User: The target is the DDE Tnp4 domain-containing protein from Arthropoda, and the binder is a 65-residue minibinder.
Target sequence: MIPECFKPHYSACRVIIDCTDVLCAAPNTTHEKVLMYSNYKGCYTVKFLVGITPNGIISFLSRPYGGRATDSFITTDCGILHLLNPGDLVLADKGFPQIRGELVDRGVKFQMPVFARPNQPFTREEVFTTYNVASARIHVERGIQRMKIYRILSEKLSADLVPHASKIIVMCGVLANLQAPIIKA
Starting binder sequence: DLASALSEEERELLREIIRDFKEGKGPSSDFFPPFGDEGDYFDFSPENQVEALRSFMKSFLAARR

Co-folded model of the target and the binder:
Amino acid sequence: MIPECFKPHYSACRVIIDCTDVLCAAPNTTHEKVLMYSNYKGCYTVKFLVGITPNGIISFLSRPYGGRATDSFITTDCGILHLLNPGDLVLADKGFPQIRGELVDRGVKFQMPVFARPNQPFTREEVFTTYNVASARIHVERGIQRMKIYRILSEKLSADLVPHASKIIVMCGVLANLQAPIIKA
Amino acid sequence: DLASALSEEERELLREIIRDFKEGKGPSSDFFPPFGDEGDYFDFSPENQVEALRSFMKSFLAARR
Repeated sequence: MIPECFKPHYSACRVIIDCTDVLCAAPNTTHEKVLMYSNYKGCYTVKFLVGITPNGIISFLSRPYGGRATDSFITTDCGILHLLNPGDLVLADKGFPQIRGELVDRGVKFQMPVFARPNQPFTREEVFTTYNVASARIHVERGIQRMKIYRILSEKLSADLVPHASKIIVMCGVLANLQAPIIKA
Repeated sequence: DLASALSEEERELLREIIRDFKEGKGPSSDFFPPFGDEGDYFDFSPENQVEALRSFMKSFLAARR
């Protein structure tokens, strides 16, 4: 059972970030094929950064990038770092360790999952961080799921829709917020 | 509350749009509205969300014939 005293720290989070992929048709040019092919997924995708508030509301979407782009590149390129203020807290999954230096330079606090160590219990701070990150993962997963209940995003984007991917993701994000359960801080 | 900024007619139209998008009946490339799409990101302020919804609804109605 998690004591009530941990909940205020979670609600102080400015944003929870994660990237997600949407399958798309093979692009027409060789250049686009290279940029959009995700070696990890083994297919063509567009990828974008999602920012979610602690109450599960989508607050930020980057433009779509080709699936080759790394999470760290998208985060530093898309402009989200300029929306953050010194003292803000950002939570992310393990895919973002490379942005820590950028955040520290801006005075922004950054939490990611803590690795378990054999035969070493977590410190109080590590327990708190683990709770925050676990809670954040639930909310970001639910937010992304709400966007992807719309089959236009959950199925392969056709070649004629790929140029409109930015508009499509924004619309699905706004529709997801209309249906989002409100998690009070 | 984003929904409270919308009329009942607008909410009914959005239910129809939501149904179509859930079923994968997305429209052709001409469907999508000409709103703030050239930037590097979308900030989900209440004002931006309402503007995006209304622009989208306008395009949806135009595409229906």
Structures and binding effects here are all computed by a model, not measured in a laboratory. What does phenylalanine 42 to aspartate, in strand 1 of the binder, do to predicted binding?

Advisor: It is predicted to weaken binding, so the starting design remains the running best. Phe42 packs against the target's Val170, and its backbone pairs with the backbone of Leu61. Asp42 keeps no steady contact with the target. Next door, Asp40 also loses its salt bridge and backbone hydrogen bond to the target's Arg63. A likely reason is that a short, charged side chain is a poor replacement for an aromatic ring beside a greasy valine.

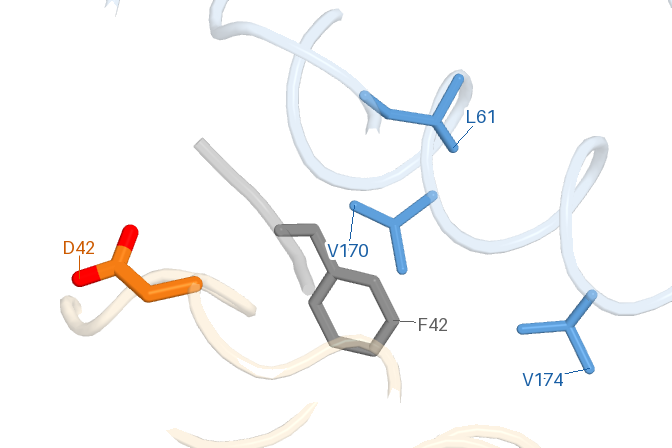
Phenylalanine 42 to aspartate, with the old side chain in gray, the new one in orange, and target residues Leu61, Val170 and Val174 in blue. In every panel, a dashed line is a polar contact in that particular model; some don't hold up in repeat predictions, and the text doesn't count them.

User: Evaluate lysine 22 to arginine in helix 1 together with phenylalanine 56 to tyrosine in helix 3: better binder, worse binder, or equivalent?

Advisor: Better binder, by prediction, and the pair is carried forward. Lys22 lies against the target's Ile149 and Tyr150; Arg22 keeps only the tyrosine contact, with its positive charge unchanged. Residue 56 stays on Met171 as either phenylalanine or tyrosine. Nearby, Phe21 gains a backbone hydrogen bond to Ile152, while Glu23 loses one to Arg151 and Leu53 leaves Leu178. These mixed changes don't account clearly for the gain, and the design can't say which substitution matters more.

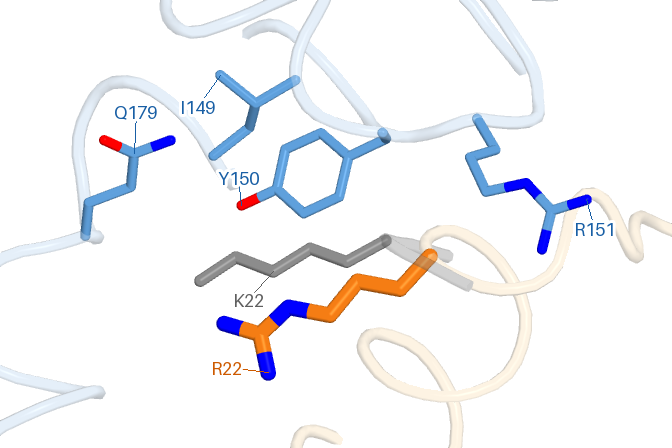
Lysine 22 to arginine, shown with target residues Ile149, Tyr150, Arg151 and Gln179.

User: Categorise phenylalanine 21 to methionine, in helix 1: affinity-enhancing, affinity-reducing, or affinity-neutral.

Advisor: Affinity-reducing, according to the model, so it is dropped. In the running best, Phe21 sits among the target's Tyr150, Ile152, Met171, Cys172 and Leu175, and its backbone bonds to Arg151 and Ile152. Met21 still reaches Tyr150, Met171 and Leu175 but loses Ile152 and Cys172, along with the backbone bond to Ile152. Methionine is greasy enough for this pocket, but it probably fills it less well than a broad aromatic ring.

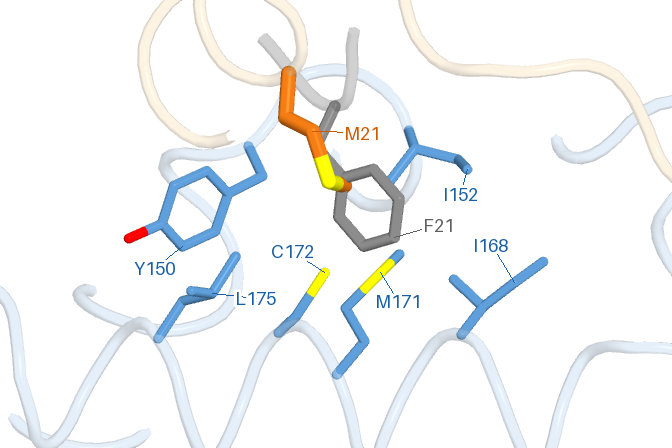
Phenylalanine 21 to methionine, shown with target residues Tyr150, Ile152, Ile168, Met171, Cys172 and Leu175.

User: In a hypothetical where the running best acquires proline 33 to aspartate in helix 2 and tyrosine 56 to phenylalanine in helix 3, which direction would binding move?

Advisor: Probably nowhere; predicted binding stays flat, and the running best is kept. Pro33 only grazes the target's Lys167, and Asp33 only grazes Ser166. Phe56 holds Met171 and adds contact with Lys167. Pro34 picks up Ser166 and Val170, while Phe21 gives up Leu175. One reading is that these small gains and losses cancel, though opposing effects of the two substitutions could be hidden inside the pair.

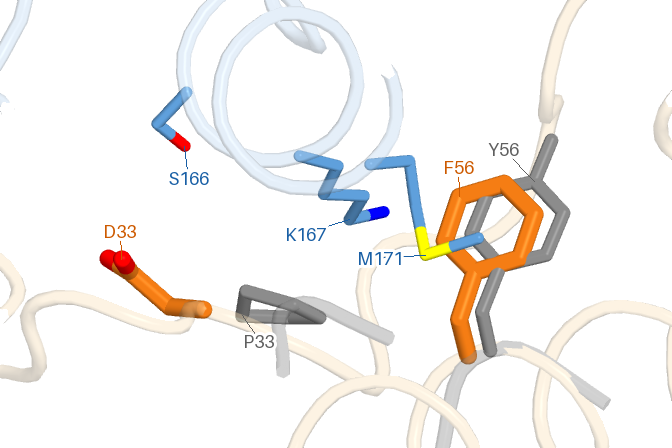
Proline 33 to aspartate and tyrosine 56 to phenylalanine, shown with target residues Ser166, Lys167 and Met171.

User: What does proline 27 to leucine, in the loop after helix 1, do to binding when paired with proline 33 to glutamate in helix 2?

Advisor: The pair is predicted to strengthen binding, and it joins the running best. Pro27 rests on the target's His164 and Ile168; Leu27 moves to Ile152, a greasy partner for a greasy side chain. Pro33 has only a slight touch on Lys167, whereas Glu33 forms a hydrogen bond to it through its backbone. That bond may contribute, but the substitutions were made together, so neither can be credited alone. Arg22 also gains a backbone bond to Arg151.

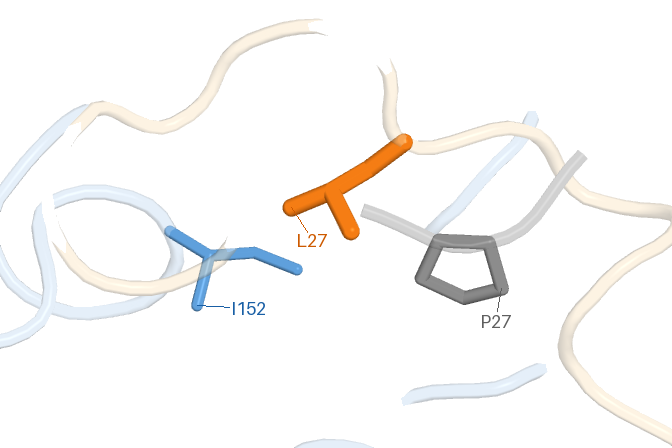
Proline 27 to leucine, with the old binder laid onto the new pose, beside target residue Ile152.

User: Evaluate tyrosine 41 to arginine plus aspartate 43 to leucine, both in strand 1: better binder, worse binder, or equivalent?

Advisor: A much worse binder, by prediction, so the running best stands. Tyr41 packs on the target's Phe60 and Leu83; Arg41 merely brushes Leu61. Leu43 makes only light contact with Ser59, Phe60 and Leu83, which doesn't replace what is lost. Asp40 also loses its salt bridge to Arg63 and its contact with Cys78. Putting a charged side chain where an aromatic one met greasy residues is a plausible cause, although the part played by Leu43 isn't isolated.

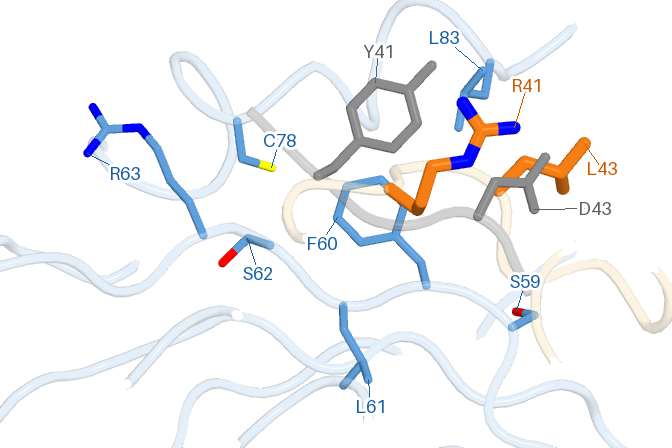
Tyrosine 41 to arginine and aspartate 43 to leucine, shown with target residues Ser59, Phe60, Leu61, Ser62, Arg63, Cys78 and Leu83.

User: Categorise phenylalanine 35 to methionine, in the loop after helix 2: affinity-enhancing, affinity-reducing, or affinity-neutral.

Advisor: Affinity-enhancing, as modelled, and this single substitution is carried forward. Phe35 hardly engages the target, with just a light touch on Lys167. Met35 packs on Lys167 and Met171, and its backbone hydrogen-bonds to Lys167. Around it, Asp37 gains a salt bridge with the same lysine and Glu33 packs on His164, while Asp40 leaves Cys78. Methionine's slim, flexible chain may settle more easily against these long target side chains than a rigid ring does.

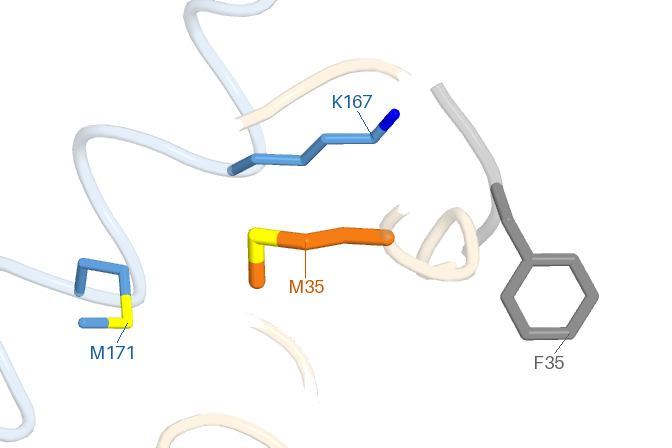
Phenylalanine 35 to methionine, with the old binder laid onto the new pose, beside target residues Lys167 and Met171.

User: In a hypothetical where the running best acquires leucine 27 to tyrosine, which direction would binding move?

Advisor: Most likely neither; the prediction is level, and Leu27 stays. Tyr27 keeps the contact with the target's Ile152 and extends to Leu161. Elsewhere, Leu53 gains Val174, but Arg22 loses its backbone bond to Arg151. The larger ring finds more surface, and the lost bond may offset that.

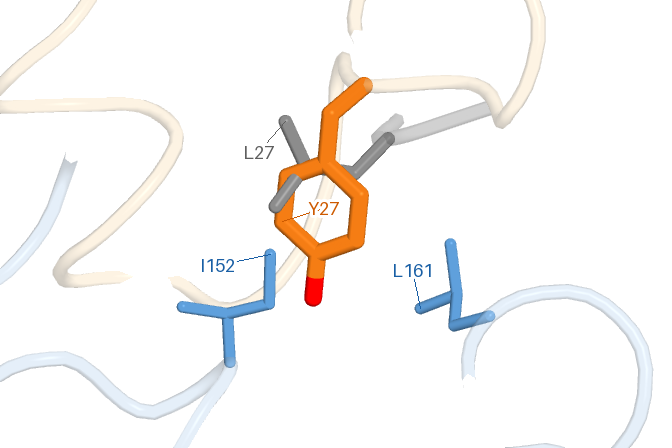
Leucine 27 to tyrosine, shown with target residues Ile152 and Leu161.

User: What do isoleucine 18 to serine, in helix 1, and glycine 36 to lysine, in the loop after helix 2, do to binding?

Advisor: Nothing notable is expected; predicted binding holds steady and the running best is unchanged. Ile18 packs on the target's Gln179, while Ser18 sits against Ile183. Residue 36 barely meets Lys167 either way, and a lysine there has little to offer a target residue of the same charge. Phe21 loses its backbone bond to Ile152, but Ala3 and Arg11 gain contacts around Pro181 and Ile182. Position 18 seems lightly engaged, which may be why a small polar side chain is tolerated.

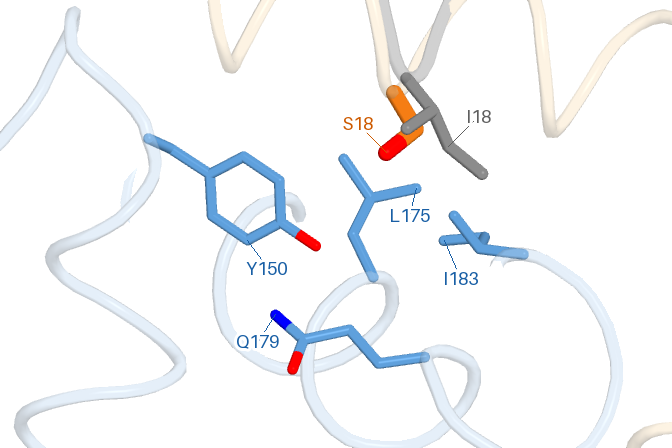
Isoleucine 18 to serine, shown with target residues Tyr150, Leu175, Gln179 and Ile183.

User: Evaluate leucine 14 to valine with phenylalanine 21 to arginine, both in helix 1: better binder, worse binder, or equivalent?

Advisor: Worse binder, by prediction, so neither is kept. Val14 holds the target's Leu178 and adds Ile182, so its own contacts look sound. Arg21 retains Tyr150 and the backbone bond to Arg151, but loses Ile152, Met171, Cys172 and Leu175. Backbone bonds from Arg22 and Glu33 disappear too, despite new contacts from Arg11, Arg15 and Ile17. The contacts point towards a charged side chain being unsuited to the greasy pocket at 21, though the pairing leaves some doubt.

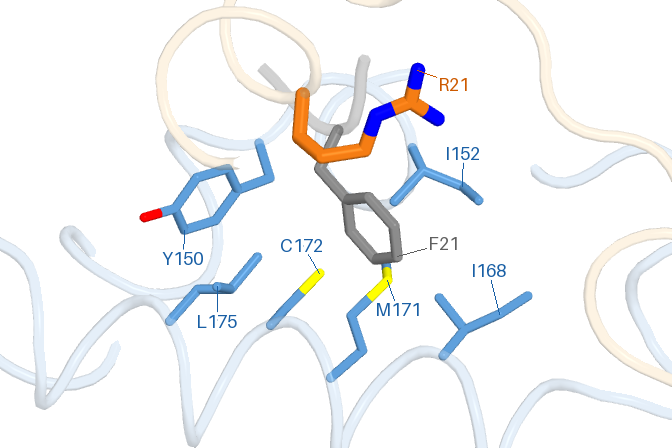
Phenylalanine 21 to arginine, shown with target residues Tyr150, Ile152, Ile168, Met171, Cys172 and Leu175.

User: Categorise phenylalanine 21 to methionine combined with phenylalanine 44 to leucine, in the loop after strand 1: affinity-enhancing, affinity-reducing, or affinity-neutral.

Advisor: Strongly affinity-reducing, in the model's estimate, and the running best remains. Met21 again gives up the target's Ile152 and Cys172. The change at 44 is more drastic: Phe44 packs across Ile58, Ser59, Phe60, Leu61, Gly173 and Val174 and pairs with the backbone of Ser59, while Leu44 has no lasting contact at all. Salt bridges from Asp37 to Lys167 and from Asp40 to Arg63 also vanish. Leucine is probably too small to span the surface that the ring covers, but the large loss belongs to the pair.

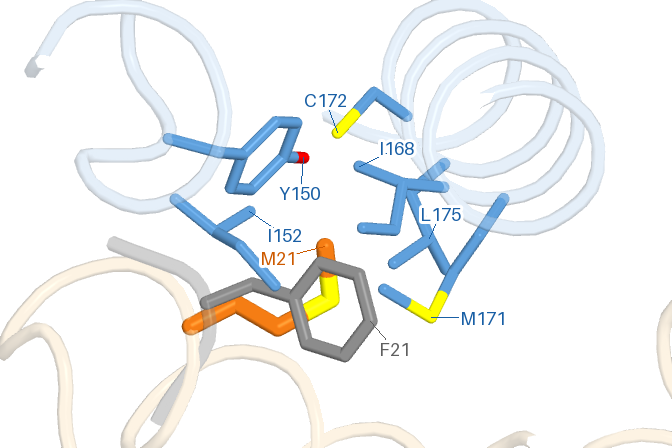
Phenylalanine 21 to methionine, shown with target residues Tyr150, Ile152, Ile168, Met171, Cys172 and Leu175.

User: In a hypothetical where the running best acquires leucine 14 to proline in helix 1 and tyrosine 41 to leucine in strand 1, which direction would binding move?

Advisor: Downward, most likely, so the prediction leaves the running best in place. Leu14 packs on the target's Leu178, and Pro14 loses that contact. Leu41 stays on Phe60 but trades Leu83 for Cys78 and Gly79. In the same strand, Phe42 loses its backbone bond to Leu61, and Asp40 its salt bridge to Arg63. Proline tends to disrupt helices, which may be part of the cost, but the share due to losing the tyrosine can't be separated.

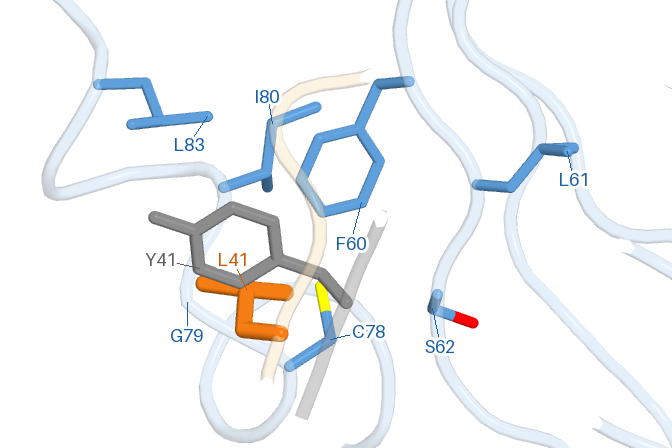
Tyrosine 41 to leucine, shown with target residues Phe60, Leu61, Ser62, Cys78, Gly79, Ile80 and Leu83.

User: What does glutamate 23 to threonine, in helix 1, do to binding alongside glutamate 33 to methionine in helix 2?

Advisor: No real change is predicted, and the running best is retained. Residue 23 makes only slight contact with the target's Arg151 before and after. Met33 packs on His164 and keeps the backbone bond to Lys167, just as Glu33 does. This suggests that position 33 works mainly through its backbone, and that the glutamate's charge is not essential there.

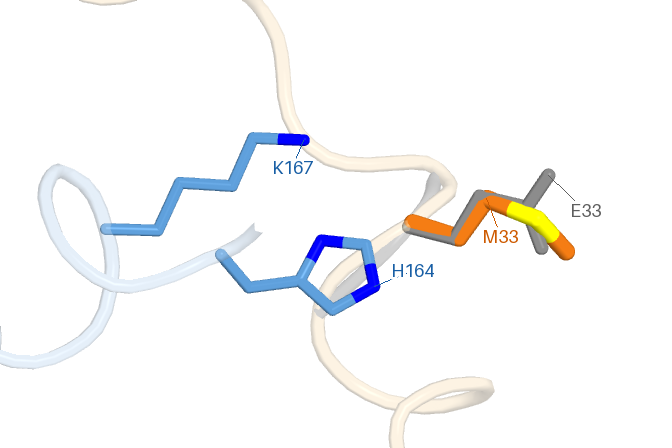
Glutamate 33 to methionine, shown with target residues His164 and Lys167.

User: Evaluate phenylalanine 21 to leucine with phenylalanine 44 to valine: better binder, worse binder, or equivalent?

Advisor: Worse binder, by prediction, and the running best stays. Leu21 keeps the target's Tyr150 and Met171 but loses Ile152, Cys172 and Leu175. Val44 holds only Ser59 and Phe60, without the backbone bond to Ser59. Both replacements are greasy, so the shortfall is more plausibly one of size and aromatic surface than of polarity. How much each contributes remains open.

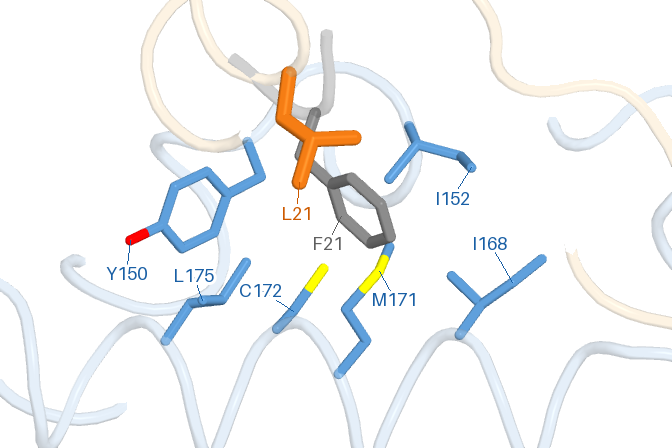
Phenylalanine 21 to leucine, shown with target residues Tyr150, Ile152, Ile168, Met171, Cys172 and Leu175.

User: Categorise tyrosine 56 to phenylalanine, this time alone: affinity-enhancing, affinity-reducing, or affinity-neutral.

Advisor: Affinity-reducing, the model predicts, so Tyr56 is kept. Phe56 still packs on the target's Met171, and the only chemical difference is the missing hydroxyl. No hydrogen bond from that hydroxyl to the target appears in the running best, so the direct contacts don't explain the drop. Further off, Glu33 loses its backbone bond to Lys167 and Met35 loses Met171. The earlier level result came with a different change at 33 and on an earlier background.

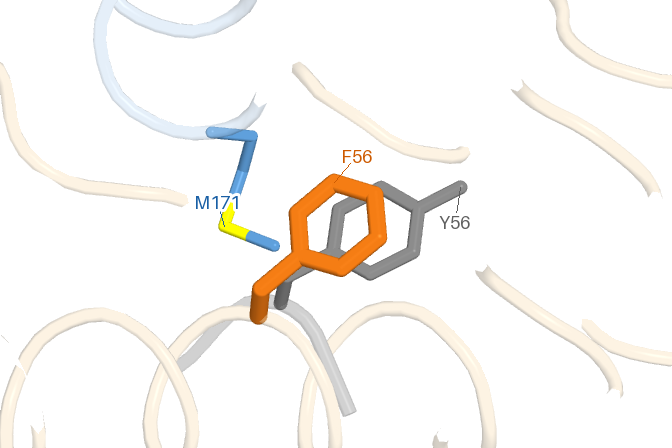
Tyrosine 56 to phenylalanine, shown with target residue Met171.

User: In a hypothetical where the running best acquires arginine 22 to tyrosine, which direction would binding move?

Advisor: Probably nowhere; predicted binding stays flat and Arg22 remains. Arg22 packs on the target's Ile149 and Tyr150, with a backbone bond to Arg151. Tyr22 gives up Tyr150 but keeps the isoleucine and the backbone bond. Those surviving contacts may be enough, so a positive charge doesn't seem to be required here.

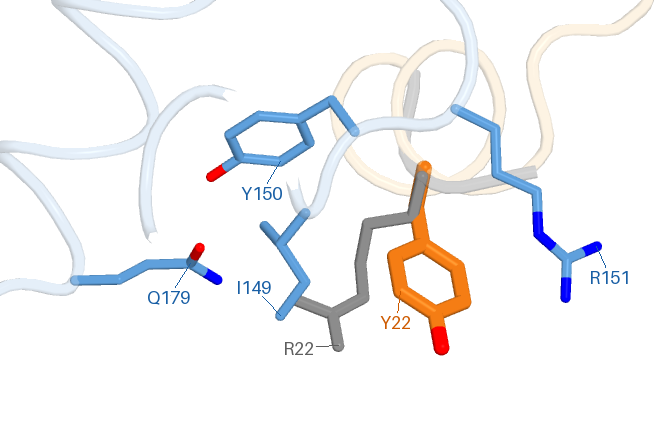
Arginine 22 to tyrosine, shown with target residues Ile149, Tyr150, Arg151 and Gln179.

User: What do phenylalanine 21 to tyrosine and phenylalanine 42 to isoleucine do to binding?

Advisor: Together they are predicted to weaken it, so the running best holds. Tyr21 preserves every contact Phe21 makes with the target. Ile42 keeps the backbone bond to Leu61 but swaps Val170 for Ser62, Cys78, Ile80 and Leu83. Losses also appear nearby: Met35 and Asp37 let go of Lys167's hydrogen bond and salt bridge, and Asp40 loses its backbone bond to Arg63. The shift at 42 is the more visible suspect, but the pair doesn't prove it.

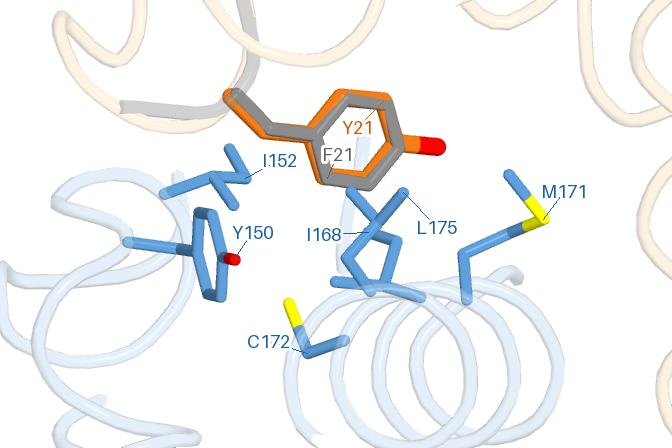
Phenylalanine 21 to tyrosine, shown with target residues Tyr150, Ile152, Ile168, Met171, Cys172 and Leu175.

User: Evaluate phenylalanine 44 to tyrosine: better binder, worse binder, or equivalent?

Advisor: Equivalent, by prediction, so Phe44 stays. Tyr44 keeps all of the phenylalanine's contacts, packs on the target's Val170 as well, and its side chain hydrogen-bonds to that residue's backbone. The extra bond brings no predicted gain, perhaps because the hydroxyl gives up water to make it.

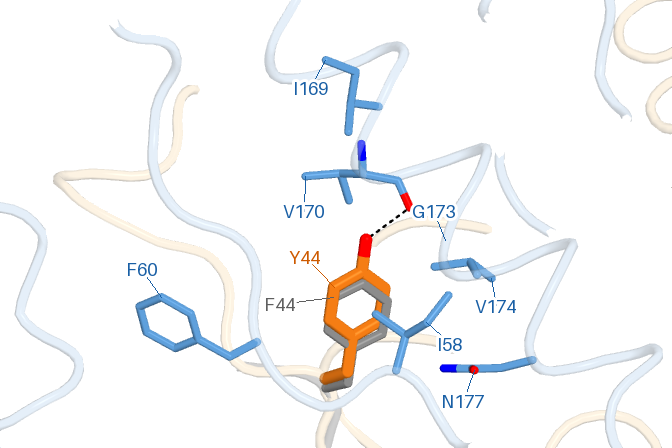
Phenylalanine 44 to tyrosine, shown with target residues Ile58, Phe60, Ile169, Val170, Gly173, Val174 and Asn177.

User: Which design finishes as the overall best?

Advisor: The one carrying arginine 22, leucine 27, glutamate 33, methionine 35 and tyrosine 56. It is predicted to bind far better than the starting design, though whether it binds in reality is unknown.
Final binder sequence: DLASALSEEERELLREIIRDFREGKGLSSDFFEPMGDEGDYFDFSPENQVEALRSYMKSFLAARR

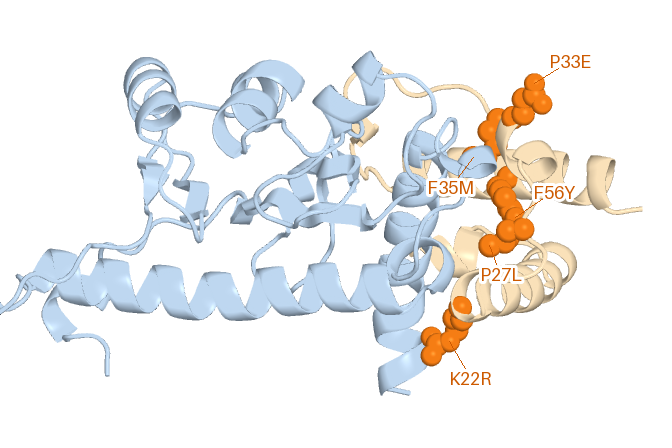
The whole final complex, with the target in pale blue, the binder in pale orange, and the side chains that differ from the start as orange spheres.

User: What, then, does this target want from a binder?

Advisor: The predictions favor large aromatic side chains at the core. Position 21 faces the pocket around the target's Tyr150, Ile152, Met171, Cys172 and Leu175. Phenylalanine serves best there: methionine alone was worse, and leucine and arginine fared badly in pairs. Tyrosine fits by its contacts but was tested only beside another change. Position 44, against Ile58 to Leu61 and Gly173 to Val174, accepts phenylalanine or tyrosine; leucine and valine lost contacts, again within pairs.

In strand 1, keep phenylalanine at 42, where aspartate alone was harmful, and tyrosine at 41, where arginine and leucine both appeared in weaker pairs. Asp40 is worth protecting for its links to Arg63.

Around Lys167, the predictions favor methionine at 35, a backbone bond from 33, and an acid at 37 for the salt bridge. At 33 itself, glutamate and methionine seem interchangeable. Tyrosine is favored over phenylalanine at 56, for reasons the contacts leave unclear.

Other positions are more forgiving. Arginine or tyrosine suits 22, leucine or tyrosine suits 27, and 18 appears to tolerate serine. At 14, a greasy side chain that reaches Leu178 makes sense, while proline is a risk in the helix. Above all, avoid placing charge in the greasy pockets or shrinking the aromatic rings that fill them.